# Editing a nanobody against a helical face of bacteriohemerythrin

The nanobody covers a largely helical surface of bacteriohemerythrin from Clostridium, where a patch of aromatic and aliphatic side chains is bordered by glutamates and lysines.

Target sequence: MSLLIWNKMYMVGITEFDEQHKKLIVLINKLYDAMKEGDGKKVLKDILNELIEYAKYHFKSEEKYFVEFNYPEKAEHVEGHNYFRKSVSDLKNRSDEGKPVFTMELMTFLKQWLVIHSMDSDKKYGKFLNEKGVY

Starting nanobody: QVQLVESGGGLVQPRGSLRLSCAASGFTVRIPAMSWYRQAPGKEREMVSTINLFTGKKNYSDSVKGRFTISRDNAKNTVYLHMNSLKPEDTAVYYCNAKLEDGSPWGQGTQVTVSS

Backbone model:
């Protein structure tokens, strides 16, 4: 059974971004499944690389819409994106340097990010964009 | 484990300015929020300002709104409290706190004294 199952609770109401948020859930489940098998460290570098690519693609897409539609909370939202970018980059650098990166701490970070950022901050932009006719 | 070191406190005249720093080390990526608190002699520790690192949202106590600004420098893993228009009632030891699920570490504090 997957740790997280996509449902309405995660939806922001923009089809493109809901599909992209599903990719984050897939990555979280991938890490969780590997940890259950005792293979968490074996997949850690691959997961970190996928998170870096997710941040490049997904955050740039959101930020482009914030500029296009003049989203009032753009600056705050981008500060959160920058923290995610820096956090994952730091973990990747630690892993590349052979320093400890604990899989449970990455799991905790991702779960907190999903709840604190995606299920709150992202829903606000979803409501804003829906009011502008974007779905 | 996360360790916090505050700095930038000192003696300042009324209506003066000061910038406090909270440098985090031993740091993991699991810090969703950081806060400034203060404690004056004989008073309870009170929240001054909070920044949510995941959302960018900032909050201030009513007593400091419009005078204090919280910010973060991700490259330095440092949170700042920029204090303007200081008053004698701002005199306190200022503490930095990192919100964590398994403990919320505090720094040792930095003294701010606003002369009367």
């Amino acid at each position: 059974m997957s740790l997280l199952i996509w449902n309405k609770m995660y939806m922001v109401g923009i089809t493109e971004f809901d599909e992209q948020h599903k990719k984050l859930i897939v990555l979280i489940n991938k890490l969780y499944d590997a940890m259950k098998e005792g293979d968490g460290k074996k997949v850690l570098k691959d997961i970190l690389n996928e998170l870096i690519e997710y941040a490049k693609y997904h955050f740039k897409s959101e930020e482009k819409y914030f500029v296009e539609f003049n989203y009032p909370e753009k600056a705050e939202h981008v500060e959160g994106h920058n923290y995610f970018r820096k956090s994952v980059s730091d973990l990747k650098n630690r892993s590349d340097e052979g320093k400890p990166v604990f899989t449970m701490e990455l799991m905790t970070f991702l779960k907190q990010w999903l709840v604190i950022h995606s299920m709150d901050s992202d829903k606000k932009y979803g409501k804003f964009l829906n009011e502008k006719g974007v779905y | 484990q996360v360790q916090l070191v505050e700095s930038g406190g000192g003696l300042v005249q009324p209506r003066g300015s000061l910038r406090l720093s909270c440098a985090a080390s031993g740091f993991t990526v699991r810090i969703p929020a950081m806060s400034w608190y203060r404690q004056a002699p004989g008073k309870e520790r009170e929240m001054v300002s909070t920044i949510n690192l995941f959302t960018g949202k900032k909050n201030y106590s009513d007593s400091v709104k419009g005078r204090f600004t919280i910010s973060r420098d991700n490259a330095k893993n440092t949170v700042y409290l920029h204090m303007n228009s200081l008053k004698p009632e701002d005199t306190a030891v200022y503490y930095c706190n990192a919100k964590l699920e398994d403990g919320s570490p505090w720094g040792q504090g930095t003294q701010v004294t606003v002369s009367s």

Numbering runs sequentially along each chain and follows no antibody scheme. At the start, the binder's CDR2 lies across target Tyr83, Trp113 and Ile116, CDR1 reaches toward target Leu91 and Glu105, and CDR3 meets target Gln112. Each candidate is made from the best design so far, called the template. All structures and binding changes here are computed predictions, and none has been checked by experiment.

## 1. Val29 to Ser and Ile51 to Tyr

In CDR1, Val29 rests against target Ser87 and Leu91, while Ile51 in CDR2 only grazes target Glu79. Editing both gives a predicted gain, and this candidate becomes the template.

Ser29 keeps only the Ser87 contact, Tyr51 hydrogen-bonds to Glu79, and binder Asn74 gains a hydrogen bond to the backbone of target Asn82. Offering a hydroxyl to a carboxylate plausibly helps, but neither edit can be credited separately.

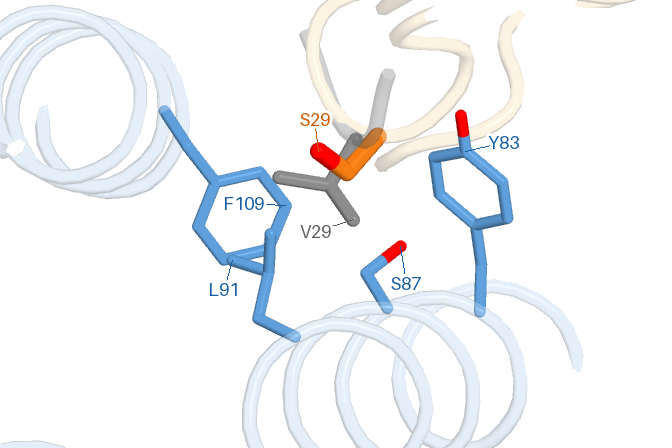
Val29 to Ser, with the old side chain gray, the new one orange, and target Tyr83, Ser87, Leu91 and Phe109 blue. Only one of the repeated predictions is pictured each time, with dashes for its possible hydrogen bonds; the text follows the consensus of the predictions, so the two can differ.

## 2. Pro32 to Lys and Phe54 to Val

Pro32 in CDR1 touches target Ile116. Phe54 in CDR2 nestles among target Tyr83, Phe109, Gln112, Trp113 and Ile116, with a backbone hydrogen bond to target His117. The pair of edits is predicted to be severely damaging and is dropped.

The binder can no longer be placed reliably. Removing a ring from the hydrophobic patch could be responsible, as could bringing a charge beside it.

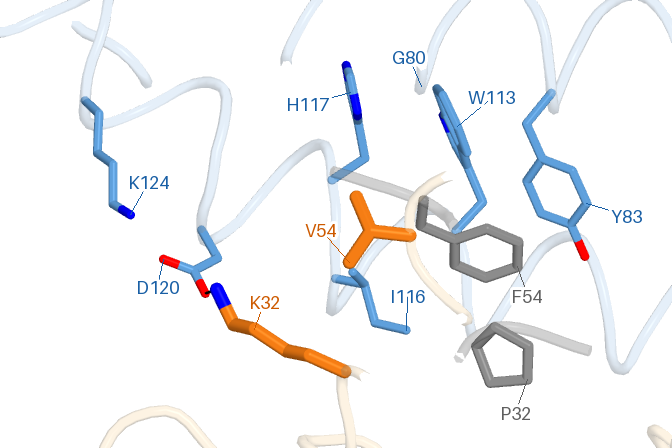
Phe54 to Val and Pro32 to Lys, with target Tyr83, Trp113, Ile116 and His117.

## 3. Phe27 to Tyr

Phe27 in CDR1 lies against target Phe102 and Glu105. Adding a hydroxyl is predicted to be tolerated, with no clear benefit, so the template stays.

Tyr27 keeps both neighbours and also reaches target Arg94. The shared ring probably does whatever work this position contributes.

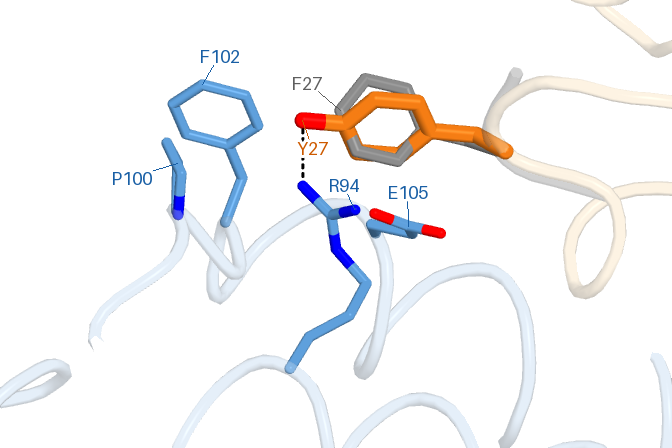
Phe27 to Tyr beside target Arg94, Phe102 and Glu105.

## 4. Ser29 to Met

The template's Ser29 contacts target Ser87. With methionine here, the candidate comes out about level in the prediction, and serine is retained.

Met29 extends to target Leu91 and Phe109, while binder Asn74 loses its bond to the target backbone. The effects may cancel, or extra hydrophobic contact here may simply be worth little.

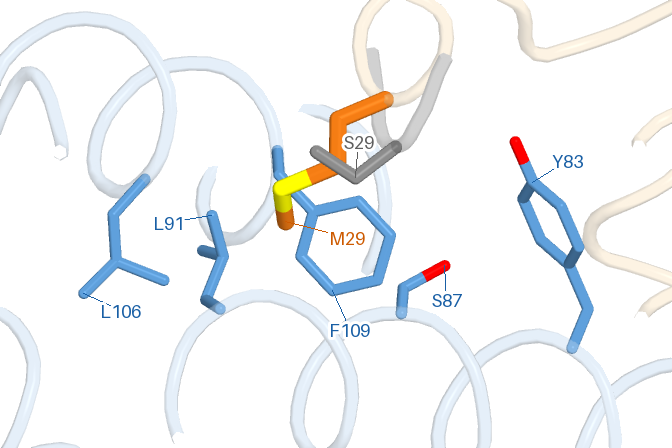
Ser29 to Met with target Ser87, Leu91 and Phe109.

## 5. Leu53 to Ile

Leu53 in CDR2 leans on target Tyr83. Exchanging it for its isomer brings a large predicted loss, and leucine stays.

Ile53 still touches Tyr83. Binder Asn74 loses its backbone partner, but that also happened in the previous candidate without a net cost, so the contacts leave this result largely unexplained. Branching closer to the backbone may fit the loop poorly.

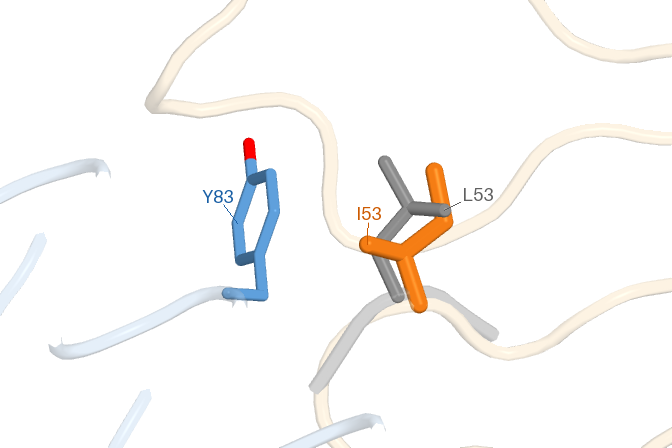
Leu53 to Ile next to target Tyr83.

## 6. Phe54 to Ile

This edit puts an aliphatic side chain where binder Phe54 meets target Tyr83, Phe109 and Trp113. The candidate is expected to be a much weaker binder and is set aside.

Ile54 retains most neighbours and lies against target His117, but misses Phe109. Elsewhere, binder Thr28, Arg30 and Asn74 lose their links to target Tyr83, Glu105 and Asn82, respectively. Hydrophobicity alone seems insufficient, and the flat ring may help seat the whole binder.

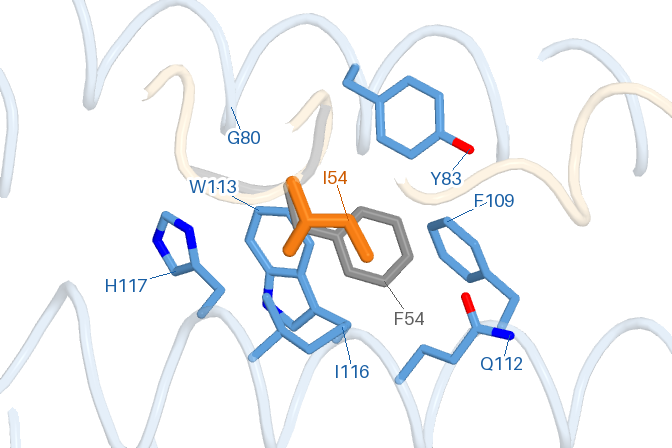
Phe54 to Ile among target Tyr83, Phe109, Trp113 and His117.

## 7. Phe54 to Asp

Here a short carboxylate replaces the binder's ring in the same aromatic cluster. The candidate falls far behind in the prediction, leaving the template unchanged.

No dependable bound arrangement emerges. Aspartate would probably give up its surrounding water for little return, while leaving much of the ring's space empty.

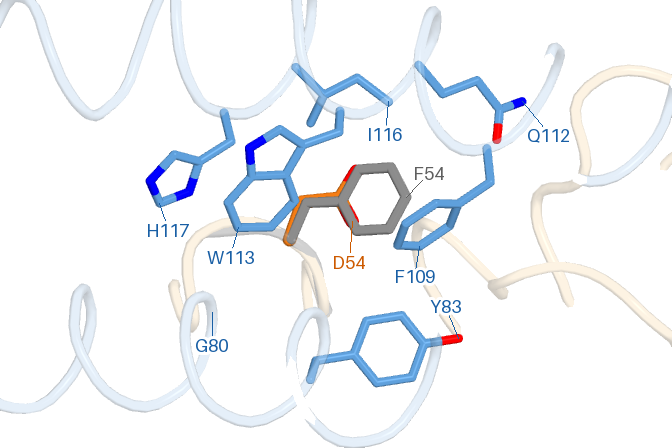
Phe54 to Asp, laid onto the template's pose, with target Tyr83, Phe109 and Trp113.

## 8. Pro32 to Ala

Binder Pro32, which sits against target Ile116, is trimmed to alanine. The edit is predicted to be advantageous and enters the template.

Ala32 only brushes target Gln112 and Ile116. In CDR3, Glu101 now meets target Thr108, while binder Arg30 and Arg72 lose contact with target Glu105 and Tyr83, respectively. These exchanges do not obviously explain the gain. Releasing proline's backbone constraint may let CDR1 settle more comfortably.

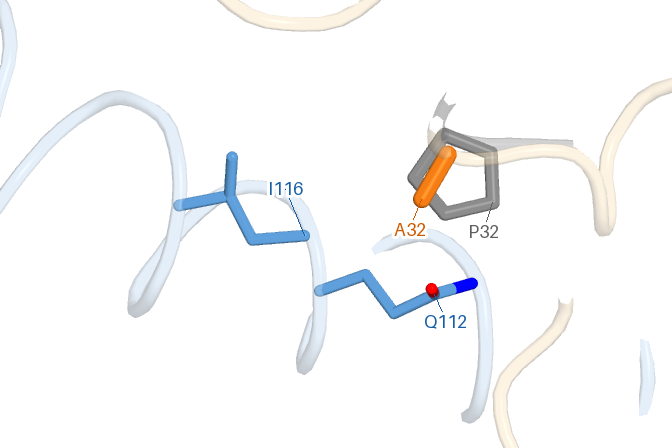
Pro32 to Ala near target Gln112 and Ile116.

## 9. Asn52 to Asp

Asn52 in CDR2 makes only glancing contact with target Ile116. Turning its amide into a carboxylate produces a large predicted loss, so asparagine is kept.

The modelled complex becomes uncertain, which so light a contact does not explain. The amide may support the loop's shape, or a negative charge may be unwelcome beside the hydrophobic patch.

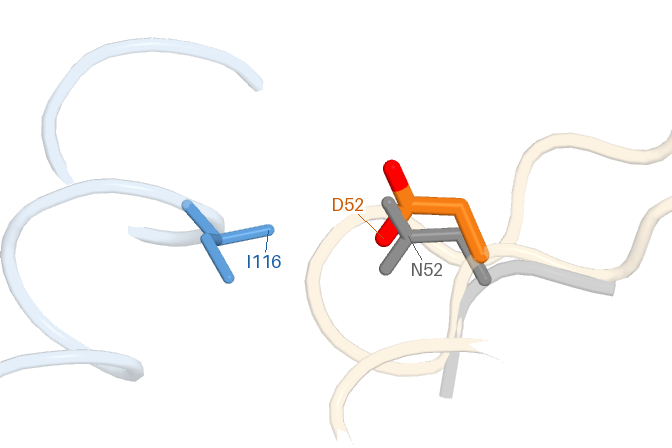
Asn52 to Asp, superimposed on the template's pose, with target Ile116.

## 10. Lys58 to Arg

Lys58 in CDR2 forms a salt bridge with target Glu79. The arginine candidate comes out ahead in the prediction and takes over as the template.

Arg58 makes the same bridge, so any benefit probably lies in its geometry. The longer side chain ends in a flat guanidinium group, well suited to hydrogen bonding with a carboxylate.

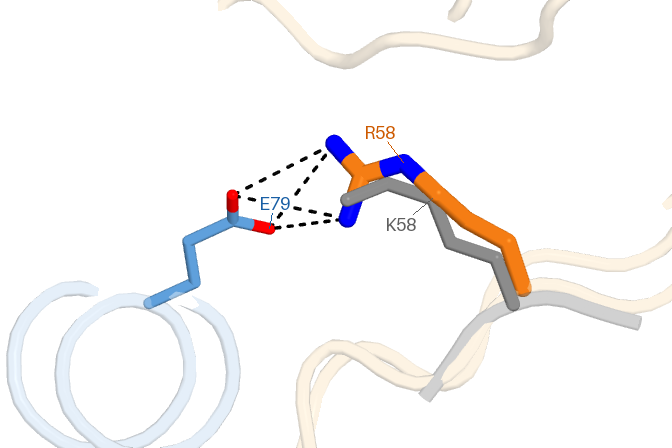
Lys58 to Arg with target Glu79.

## 11. Phe54 to Ser and Arg58 to Tyr

Binder Phe54 occupies the target's aromatic cluster, and binder Arg58 pairs with target Glu79. Replacing both is predicted to be highly damaging, and neither edit is kept.

There is no trustworthy placement from which to read contacts. The candidate gives up a hydrophobic anchor and a positive charge together, and their shares of the loss cannot be separated.

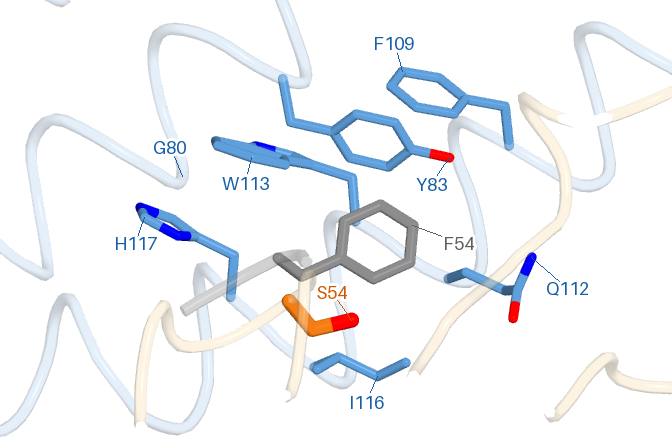
Phe54 to Ser, laid onto the template's pose, with target Tyr83, Trp113 and Ile116.

## 12. Phe27 to Tyr

This edit returns on a template that now carries Ala32 and Arg58, with binder Phe27 still against target Phe102 and Glu105. Predicted binding is essentially unchanged, and phenylalanine remains.

This time Tyr27 touches target Arg94 and Glu105 but leaves Phe102. The two rings appear roughly interchangeable in either background.

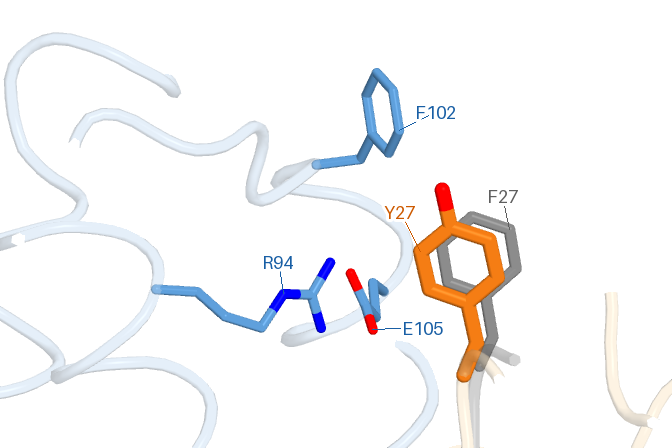
Phe27 to Tyr with target Arg94, Phe102 and Glu105.

## 13. Arg58 to Gly

Glycine removes the binder side chain that bridges to target Glu79. This candidate is expected to be a far weaker binder, so arginine stays.

Its position on the target is unresolved. Loss of the salt bridge is a likely cause, and glycine's flexibility may also loosen the end of CDR2.

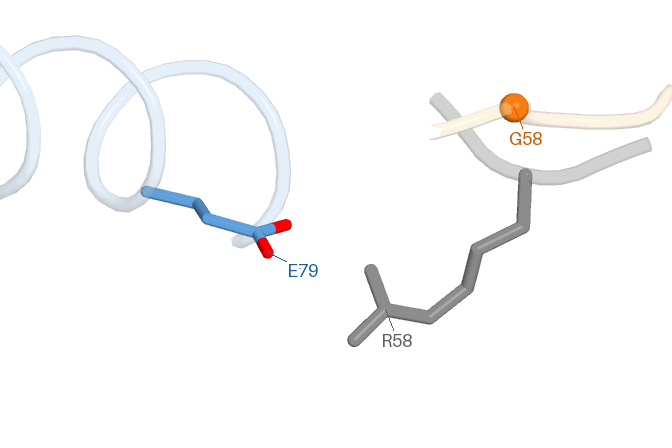
Arg58 to Gly with target Glu79.

## 14. Phe27 to Leu and Gly56 to Tyr

Binder Phe27 contacts target Phe102 and Glu105, while Gly56 in CDR2 skims target Glu76 and Glu79. Together the edits come out far behind in the prediction and are discarded.

No convincing complex is found. Tyrosine may crowd the target helix or disturb a turn that needs glycine, though losing the ring at position 27 could also contribute.

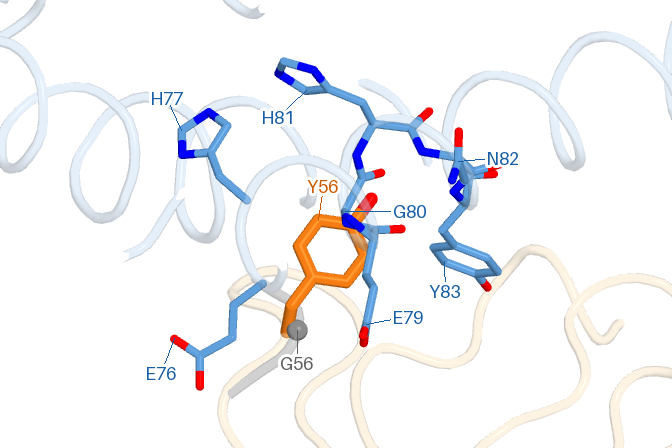
Gly56 to Tyr, overlaid on the template's pose, with target Glu76, Glu79, Gly80 and Tyr83.

## 15. Arg58 to His

Binder Arg58, the partner of target Glu79, becomes a shorter and mostly neutral histidine. The result is a predicted loss, milder than with glycine, and the template holds.

His58 makes only faint contact with target Glu76. The salt bridge is gone, as is the hydrogen bond from binder Tyr51 to Glu79, suggesting that a long cation helps organize both interactions.

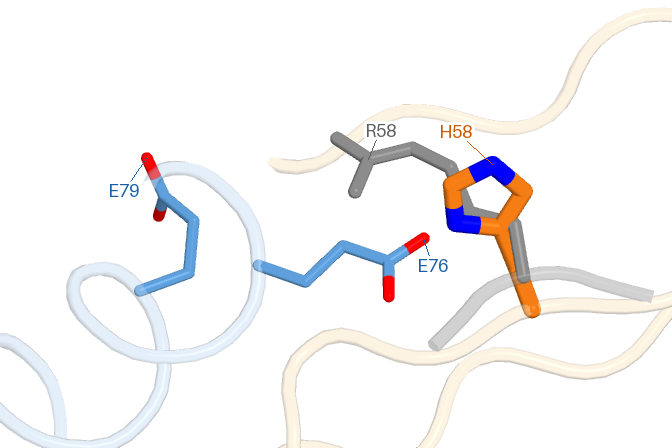
Arg58 to His near target Glu76 and Glu79.

## 16. Phe54 to Thr

Small, branched threonine replaces the binder ring that lies among target Tyr83, Phe109 and Trp113. The predicted loss is large, and phenylalanine is retained.

The binder again lacks a well-defined position. As with the other replacements here, the likely problem is that nothing matches the ring's broad nonpolar surface.

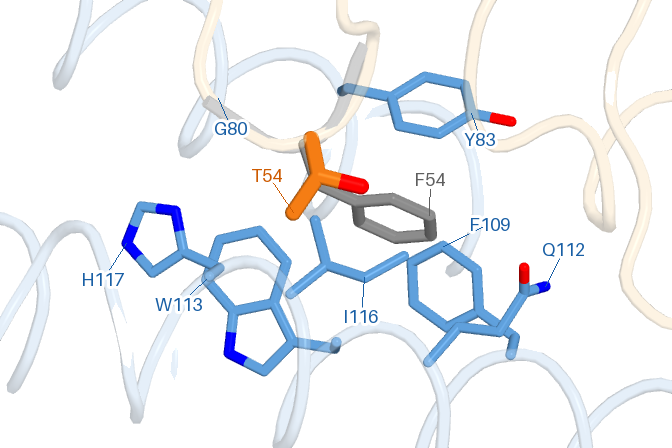
Phe54 to Thr, laid onto the template's pose, with target Tyr83, Phe109 and Trp113.

## What this target wants from a binder

The best design is candidate 10, which carries Val29 to Ser, Pro32 to Ala, Ile51 to Tyr and Lys58 to Arg. It comes out far ahead of the starting nanobody in the prediction, with a confidently modelled interface.

Final nanobody: QVQLVESGGGLVQPRGSLRLSCAASGFTSRIAAMSWYRQAPGKEREMVSTYNLFTGKRNYSDSVKGRFTISRDNAKNTVYLHMNSLKPEDTAVYYCNAKLEDGSPWGQGTQVTVSS

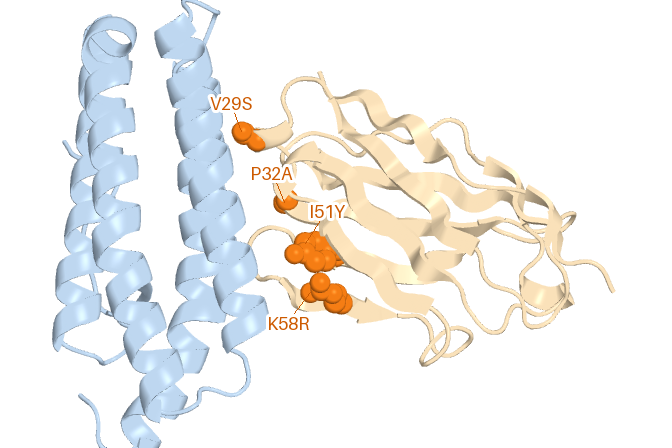
The final complex, with the target pale blue, the binder pale orange, and side chains that differ from the start as orange spheres.

The predictions favor an interface carried by CDR2. Phenylalanine at binder position 54 suits the cluster around target Tyr83, Phe109 and Trp113, although no other aromatic residue was tried there. Beside it, leucine is strongly preferred to isoleucine at 53, and asparagine to aspartate at 52. Target Glu79 is best served by a long positive side chain at binder position 58, with arginine ahead of lysine. Binder Tyr51 adds a hydrogen bond to that glutamate, though its predicted benefit is seen only together with Ser29.

CDR1 appears more forgiving: position 27 accepts phenylalanine or tyrosine, 29 accepts serine or methionine, and 32 does better with alanine than proline. The predictions argue against smaller or polar side chains at binder position 54, against removing the charge at 58 and, less certainly, against bulk at 56. Even edits that look conservative deserve caution within CDR2.